Interviewer: Which surface of the target, a DUF2203 family protein from Chloroflexota, does this nanobody cover?

Designer: It covers one face of a helix, rich in glutamates, together with a neighbouring strand and loops. The structures and binding effects we discuss all come from computational prediction, and none is an experimental result.

Interviewer: Here is the target sequence: METRYFSVEEANELLADIEPLMERLLERRTKVVESRQQIYQLLAAGNSDFGGPAASELAQDFMVIERLARKIRSHGCIIKDLNNGLVDFLSKRDGREIYLCWRYGEPRVEFFHELHMGFKGRQHI

And here is the starting nanobody: DVQLQASGGGSVQAGGSLRLSCVASQNISSFLVVGWYRQVPGSQRERVALINSDSPTIAGSVEGRFTISRDNAKNSIYLQMNNLKPEDSAVYYCRALLDGFYWGQGTQVTVSS

A model of the two together, with the target as the first chain:
Amino acid sequence: METRYFSVEEANELLADIEPLMERLLERRTKVVESRQQIYQLLAAGNSDFGGPAASELAQDFMVIERLARKIRSHGCIIKDLNNGLVDFLSKRDGREIYLCWRYGEPRVEFFHELHMGFKGRQHI
Amino acid sequence: DVQLQASGGGSVQAGGSLRLSCVASQNISSFLVVGWYRQVPGSQRERVALINSDSPTIAGSVEGRFTISRDNAKNSIYLQMNNLKPEDSAVYYCRALLDGFYWGQGTQVTVSS
């Protein structure tokens, strides 16, 4: 397997596919958080009806999230933070490896960071 | 829990302008993304505009006519709608991302020819 490097242009072209998938993933994740809170409240109140539809929907939601995440990763990018919709693309800048960095809600790929720095260390391209 | 209150909808003639406001129950600087969506009865909600910090993304169908902005001092997010067309008639919703997505109540926009 060869390491794939992305140009800024290539990463931005992929956003047309990745952004809608990430939005759907984050929407489904919201349902998971809500469902977990509902189940927790039922258990805290001593209610024995915690299995049924709520637990089944939670399991299905996790499966959908995993499927969406796999689709995003199939483009060759890395999901760094599912909670904040953070995606990195391996790239090169001035002969060294860097990550092009995109977060859900940003209109385009405009940032990069050194491999060891992460989101907080990112700079404008 | 996050609460969003949208307002500023109404009736306007084609070519007119409206400004929608969305006031948050907590400091909007803590939101990762805020945006506006609209829905015509029988259709799915469609995204109109998003803003991450000061970086807006506008849907192609309204590009050049709509602007999204935020005012941290007033804890508000705005959608300025200019040159309105009858096809812009819809219920408009604001949405914010923090630890999940939160929706505001809808505000009706009606554009008459």

Numbering each chain sequentially, with no antibody scheme, how do they meet?

Designer: Along the helix, binder Arg47 forms salt bridges with target Glu19 and Glu23, and binder Tyr37 hydrogen-bonds to Glu23. From CDR3, Arg95 pairs with target Glu23 and Glu27, while Phe101 lies against target Leu26, Glu27 and Tyr104. CDR1 and CDR2 cover the target's stretch from Arg103 to Pro107.

Interviewer: What does the swap N52E do in CDR2?

Designer: It is predicted to impair binding. Binder Asn52 hydrogen-bonds to target Arg103 and the Tyr104 backbone, and rests on Gly105. With glutamate, no reliable pose emerges. Glutamate is longer and cannot donate a hydrogen bond, which may outweigh any attraction to Arg103.

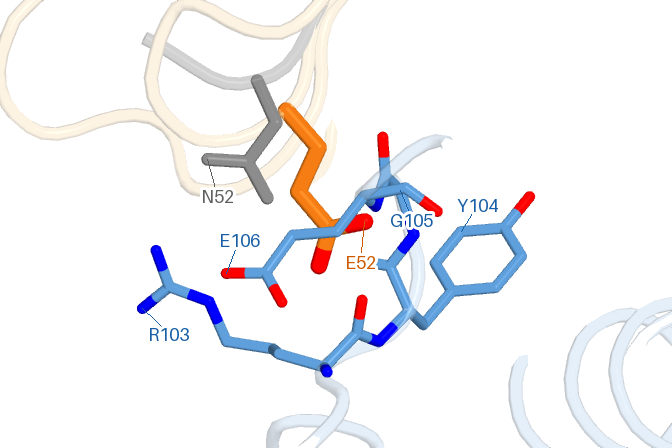
N52E laid onto the earlier pose near target Arg103, Tyr104, Gly105 and Glu106, with the old side chain gray, the new one orange and target residues blue. Here and below, any dashes link polar atoms that lie close in one sampled model; the description keeps to bonds found in a majority of the models.

Interviewer: And L97F, in CDR3?

Designer: That mutant is a better predicted binder. Binder Leu97 touches target Tyr104, whereas phenylalanine reaches Leu26 as well. The pose shifts, costing binder Leu32 its contact with target Asn84 and binder Asn52 its hydrogen bond to Arg103. The broader hydrophobic contact apparently compensates. This becomes the working design.

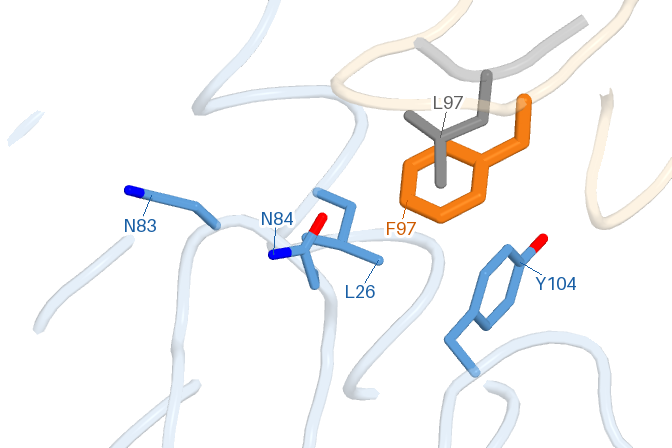
L97F beside target Leu26, Asn83, Asn84 and Tyr104.

Interviewer: How does N52T fare on that background?

Designer: Predicted binding is much weaker. In the shifted pose, binder Asn52 sits on target Gly105 and hydrogen-bonds to its backbone. The threonine mutant has no dependable placement. A shorter, branched side chain probably cannot meet that loop in the same way.

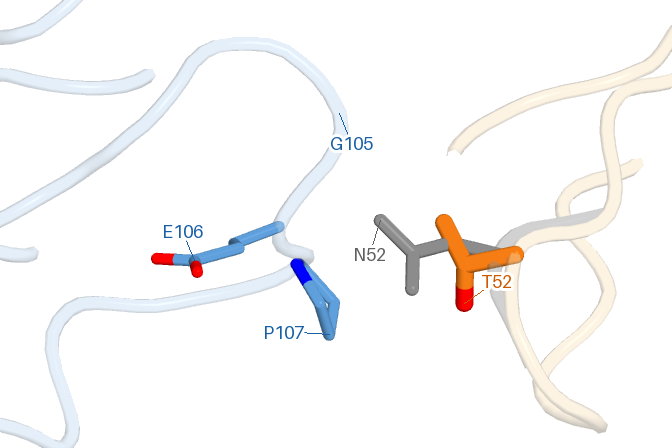
N52T laid onto the earlier pose near target Gly105, Glu106 and Pro107.

Interviewer: What about L98G, in CDR3?

Designer: It gives a poorer predicted binder. Neither leucine nor glycine keeps a consistent contact with the target, so the interface doesn't explain the loss. A side chain here may help hold the binder's loop in shape.

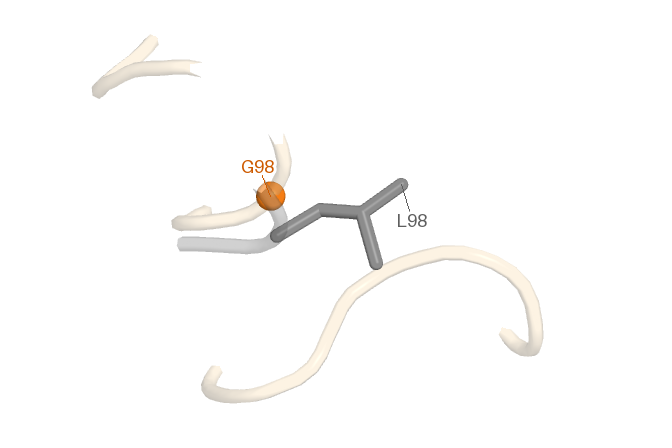
L98G, with no target residue close enough to be drawn.

Interviewer: What happens with V33F, in CDR1?

Designer: The swap is predicted to impair binding severely. The binder's Val33 nestles against target Gly105, and phenylalanine leaves the pose uncertain. Glycine has no side chain, so the binder comes close to the target's backbone here, and a ring likely lacks room.

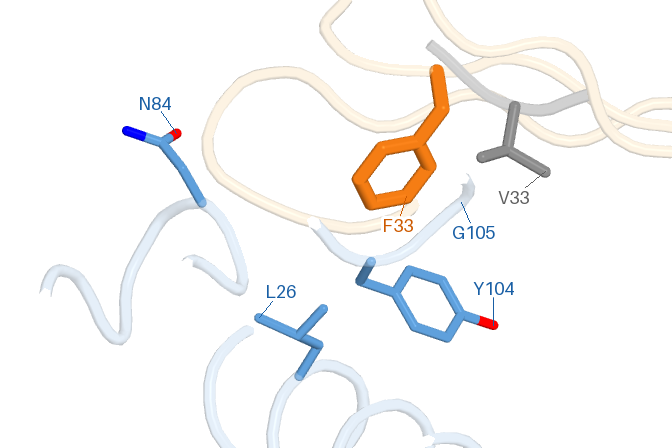
V33F with target Leu26, Asn84, Tyr104 and Gly105.

Interviewer: And S55I, in CDR2?

Designer: Predicted binding is weaker. Binder Ser55 rests on target Pro107. Isoleucine might seem a natural partner for proline, yet the mutant finds no convincing pose. Its bulk may crowd the contact or distort the CDR2 turn.

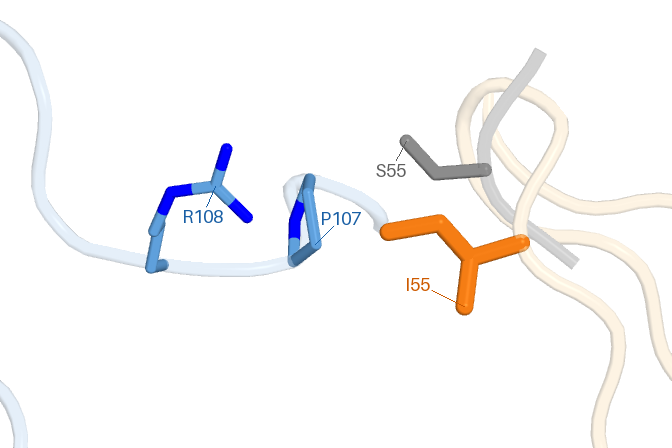
S55I near target Pro107 and Arg108.

Interviewer: What does V33T do?

Designer: It makes a poorer predicted binder. Threonine has nearly the shape of the binder's valine and still touches target Gly105. The likely cost is chemical: a hydroxyl replaces a methyl group without gaining a hydrogen bond to the target.

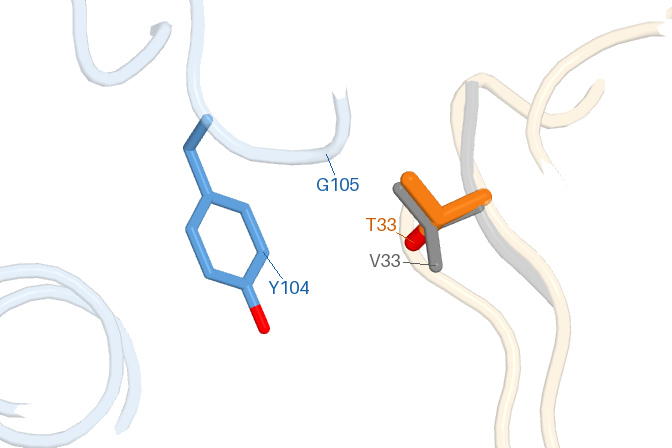
V33T beside target Tyr104 and Gly105.

Interviewer: How about N52Y?

Designer: This mutant is a far poorer predicted binder. The hydrogen bond and packing between binder Asn52 and target Gly105 give way to an unresolved pose. With glutamate and threonine also losing, the site seems to suit asparagine's particular size and polar amide.

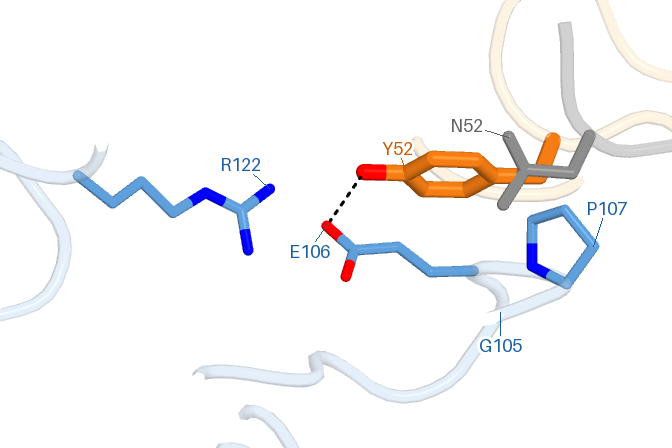
N52Y with target Gly105, Glu106, Pro107 and Arg122.

Interviewer: What is the outcome of G100P, in CDR3?

Designer: Predicted binding is far weaker. Binder Gly100 only grazes target Thr30, but with proline the complex cannot be placed reliably. Proline restricts the backbone and removes its amide hydrogen, which could disturb the neighbouring Phe101, whose backbone hydrogen-bonds to target Thr30.

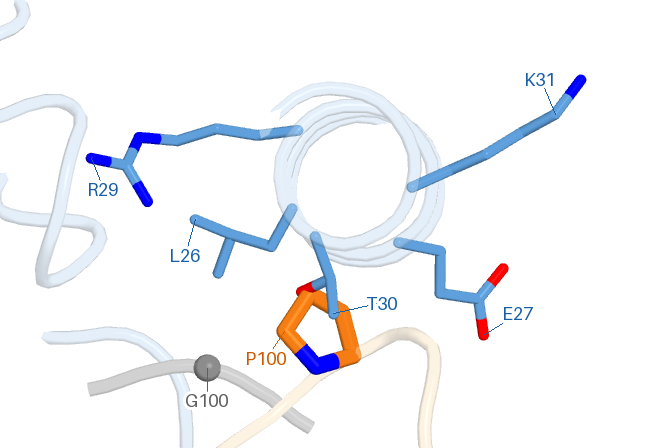
G100P laid onto the earlier pose near target Leu26, Glu27, Arg29, Thr30 and Lys31.

Interviewer: And L98I?

Designer: Predicted binding is essentially unchanged. Binder Leu98 has no lasting target contact, and isoleucine merely brushes target Asn84 and Arg103. Given the glycine result, either hydrophobic side chain may serve to support the loop. The working design keeps leucine.

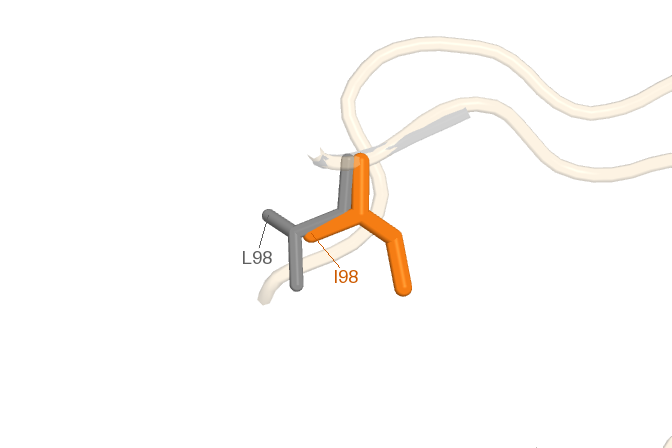
L98I, with no target residue near enough to appear.

Interviewer: What does T57Q bring to CDR2?

Designer: The mutant is about as good a predicted binder as the working design. Binder Thr57 makes no regular contact, while glutamine hydrogen-bonds to the backbone of target Gly105 and touches Pro107. Ordering a flexible side chain and displacing water may cancel that gain. The swap is not carried forward.

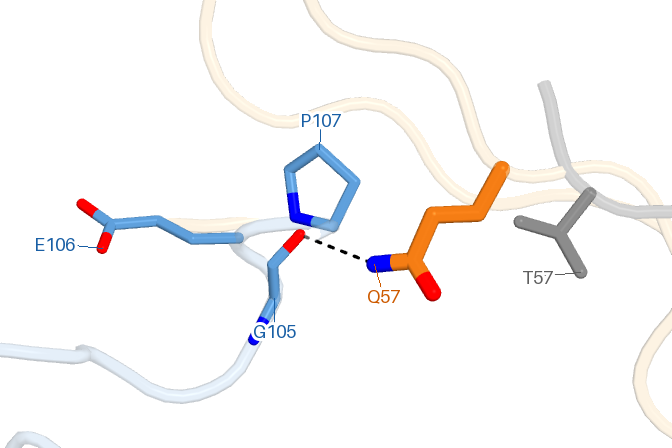
T57Q beside target Gly105, Glu106 and Pro107.

Interviewer: How does V33I compare?

Designer: It is predicted to impair binding greatly. Isoleucine is just one methylene larger than the binder's Val33, which rests on target Gly105, yet no trustworthy pose remains. Together with phenylalanine and threonine, that suggests a tight space suited to a small, nonpolar side chain.

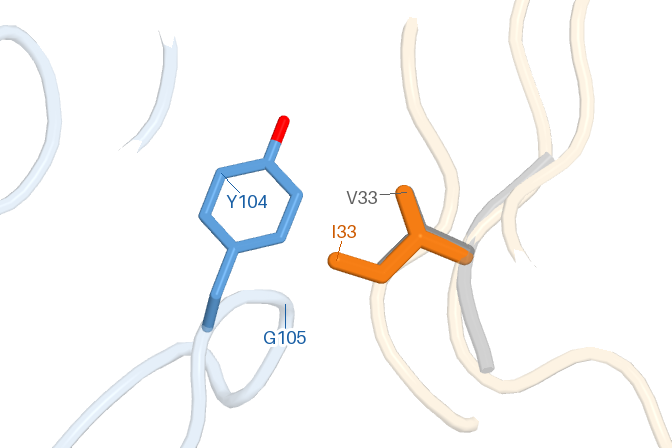
V33I laid onto the earlier pose near target Tyr104 and Gly105.

Interviewer: What about its CDR1 neighbour, with L32N?

Designer: That swap is predicted to improve binding. Binder Leu32 simply leans on target Arg103. Asparagine keeps that contact and adds hydrogen bonds to Arg103 and the Tyr104 backbone. An amide can both donate and accept, which plausibly suits this polar edge. Asn32 joins Phe97 in the working design.

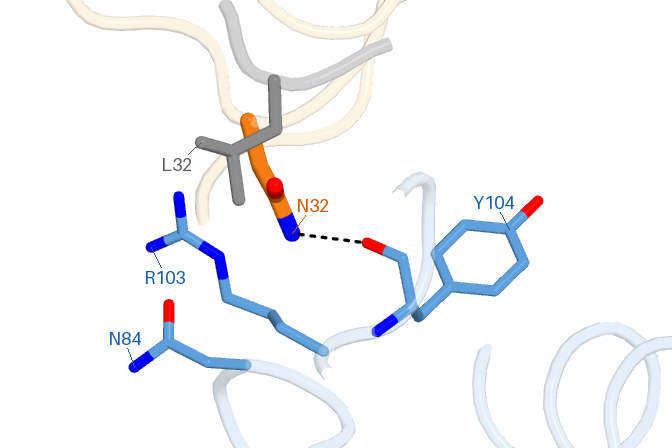
L32N with target Asn84, Arg103 and Tyr104.

Interviewer: And G100L?

Designer: Predicted binding is stronger. Where binder Gly100 hardly meets target Thr30, leucine packs against Thr30 and the target's own Val33. The backbone of binder Asp99 also gains a hydrogen bond to target Arg29. Leucine appears to cover a nonpolar patch of helix without proline's backbone constraints. The working design takes it on.

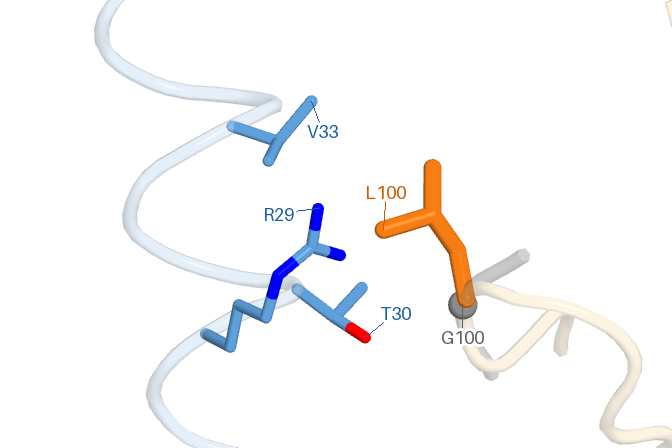
G100L beside target Arg29, Thr30 and Val33.

Interviewer: What does N32R do?

Designer: It leaves predicted binding about the same. Like binder Asn32, arginine packs against target Arg103, and it adds a hydrogen bond to the Asn84 backbone. But it brings a positive charge close to that of Arg103, and binder Asn52 loses its packing on target Gly105. These effects may balance, and Asn32 stays.

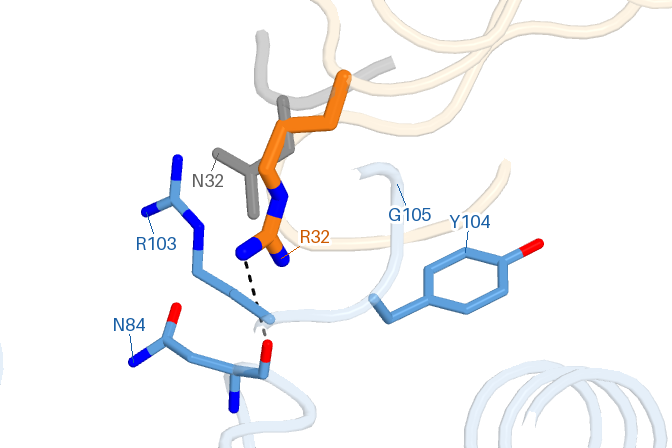
N32R with target Asn84, Arg103, Tyr104 and Gly105.

Interviewer: And D99G, in CDR3?

Designer: The mutant is a better predicted binder, and the swap is kept. The backbone hydrogen bond from binder Asp99 to target Arg29 disappears, and glycine only skims target Arg29, Asn83 and Asn84, so the contacts don't account for the gain. Glycine's flexibility may let the loop settle more comfortably.

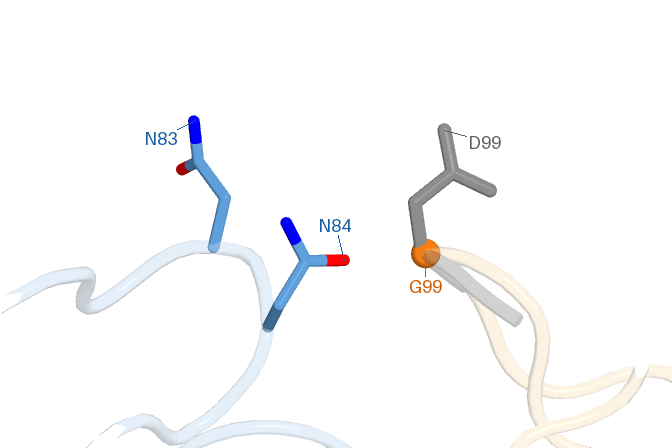
D99G near target Asn83 and Asn84.

Interviewer: Which design comes out best overall?

Designer: The one combining L97F, L32N, G100L and D99G. It is a far better predicted binder than the start, and its interface is modelled with confidence.

Its sequence is: DVQLQASGGGSVQAGGSLRLSCVASQNISSFNVVGWYRQVPGSQRERVALINSDSPTIAGSVEGRFTISRDNAKNSIYLQMNNLKPEDSAVYYCRAFLGLFYWGQGTQVTVSS

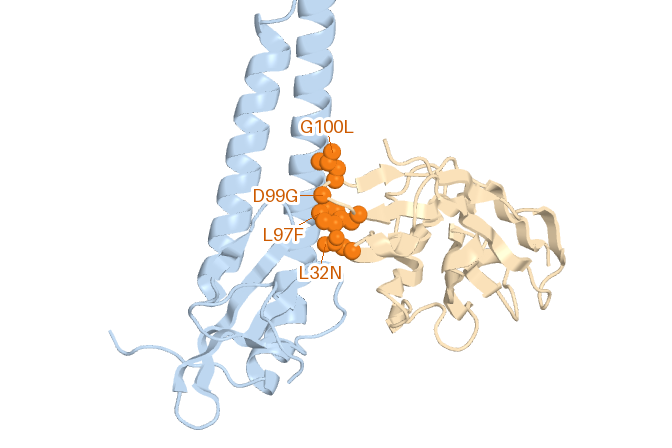
The final complex, with the target pale blue, the binder pale orange and side chains that differ from the start shown as orange spheres.

Interviewer: So what does this target want from a binder?

Designer: The predictions favor hydrophobic side chains from CDR3: Phe97 against target Leu26, Asn84 and Tyr104, and Leu100 against target Thr30 and Val33. Between them, they favor leucine or isoleucine at binder position 98 and glycine at 99. Binder Tyr37, Arg47 and Arg95 meet the helix glutamates and Phe101 packs beside them from start to finish, though no swap tests these residues.

Along the target's strand and loop, the predictions favor compact binder residues: Asn32 hydrogen-bonded to the Tyr104 backbone, with arginine tolerated in its place, Val33 against Tyr104 and Gly105, Asn52 lying along Gly105 to Pro107, and Ser55 on Pro107. They argue against a larger or polar residue at binder position 33, glutamate, threonine or tyrosine at 52, isoleucine at 55, glycine at 98 and proline at 100.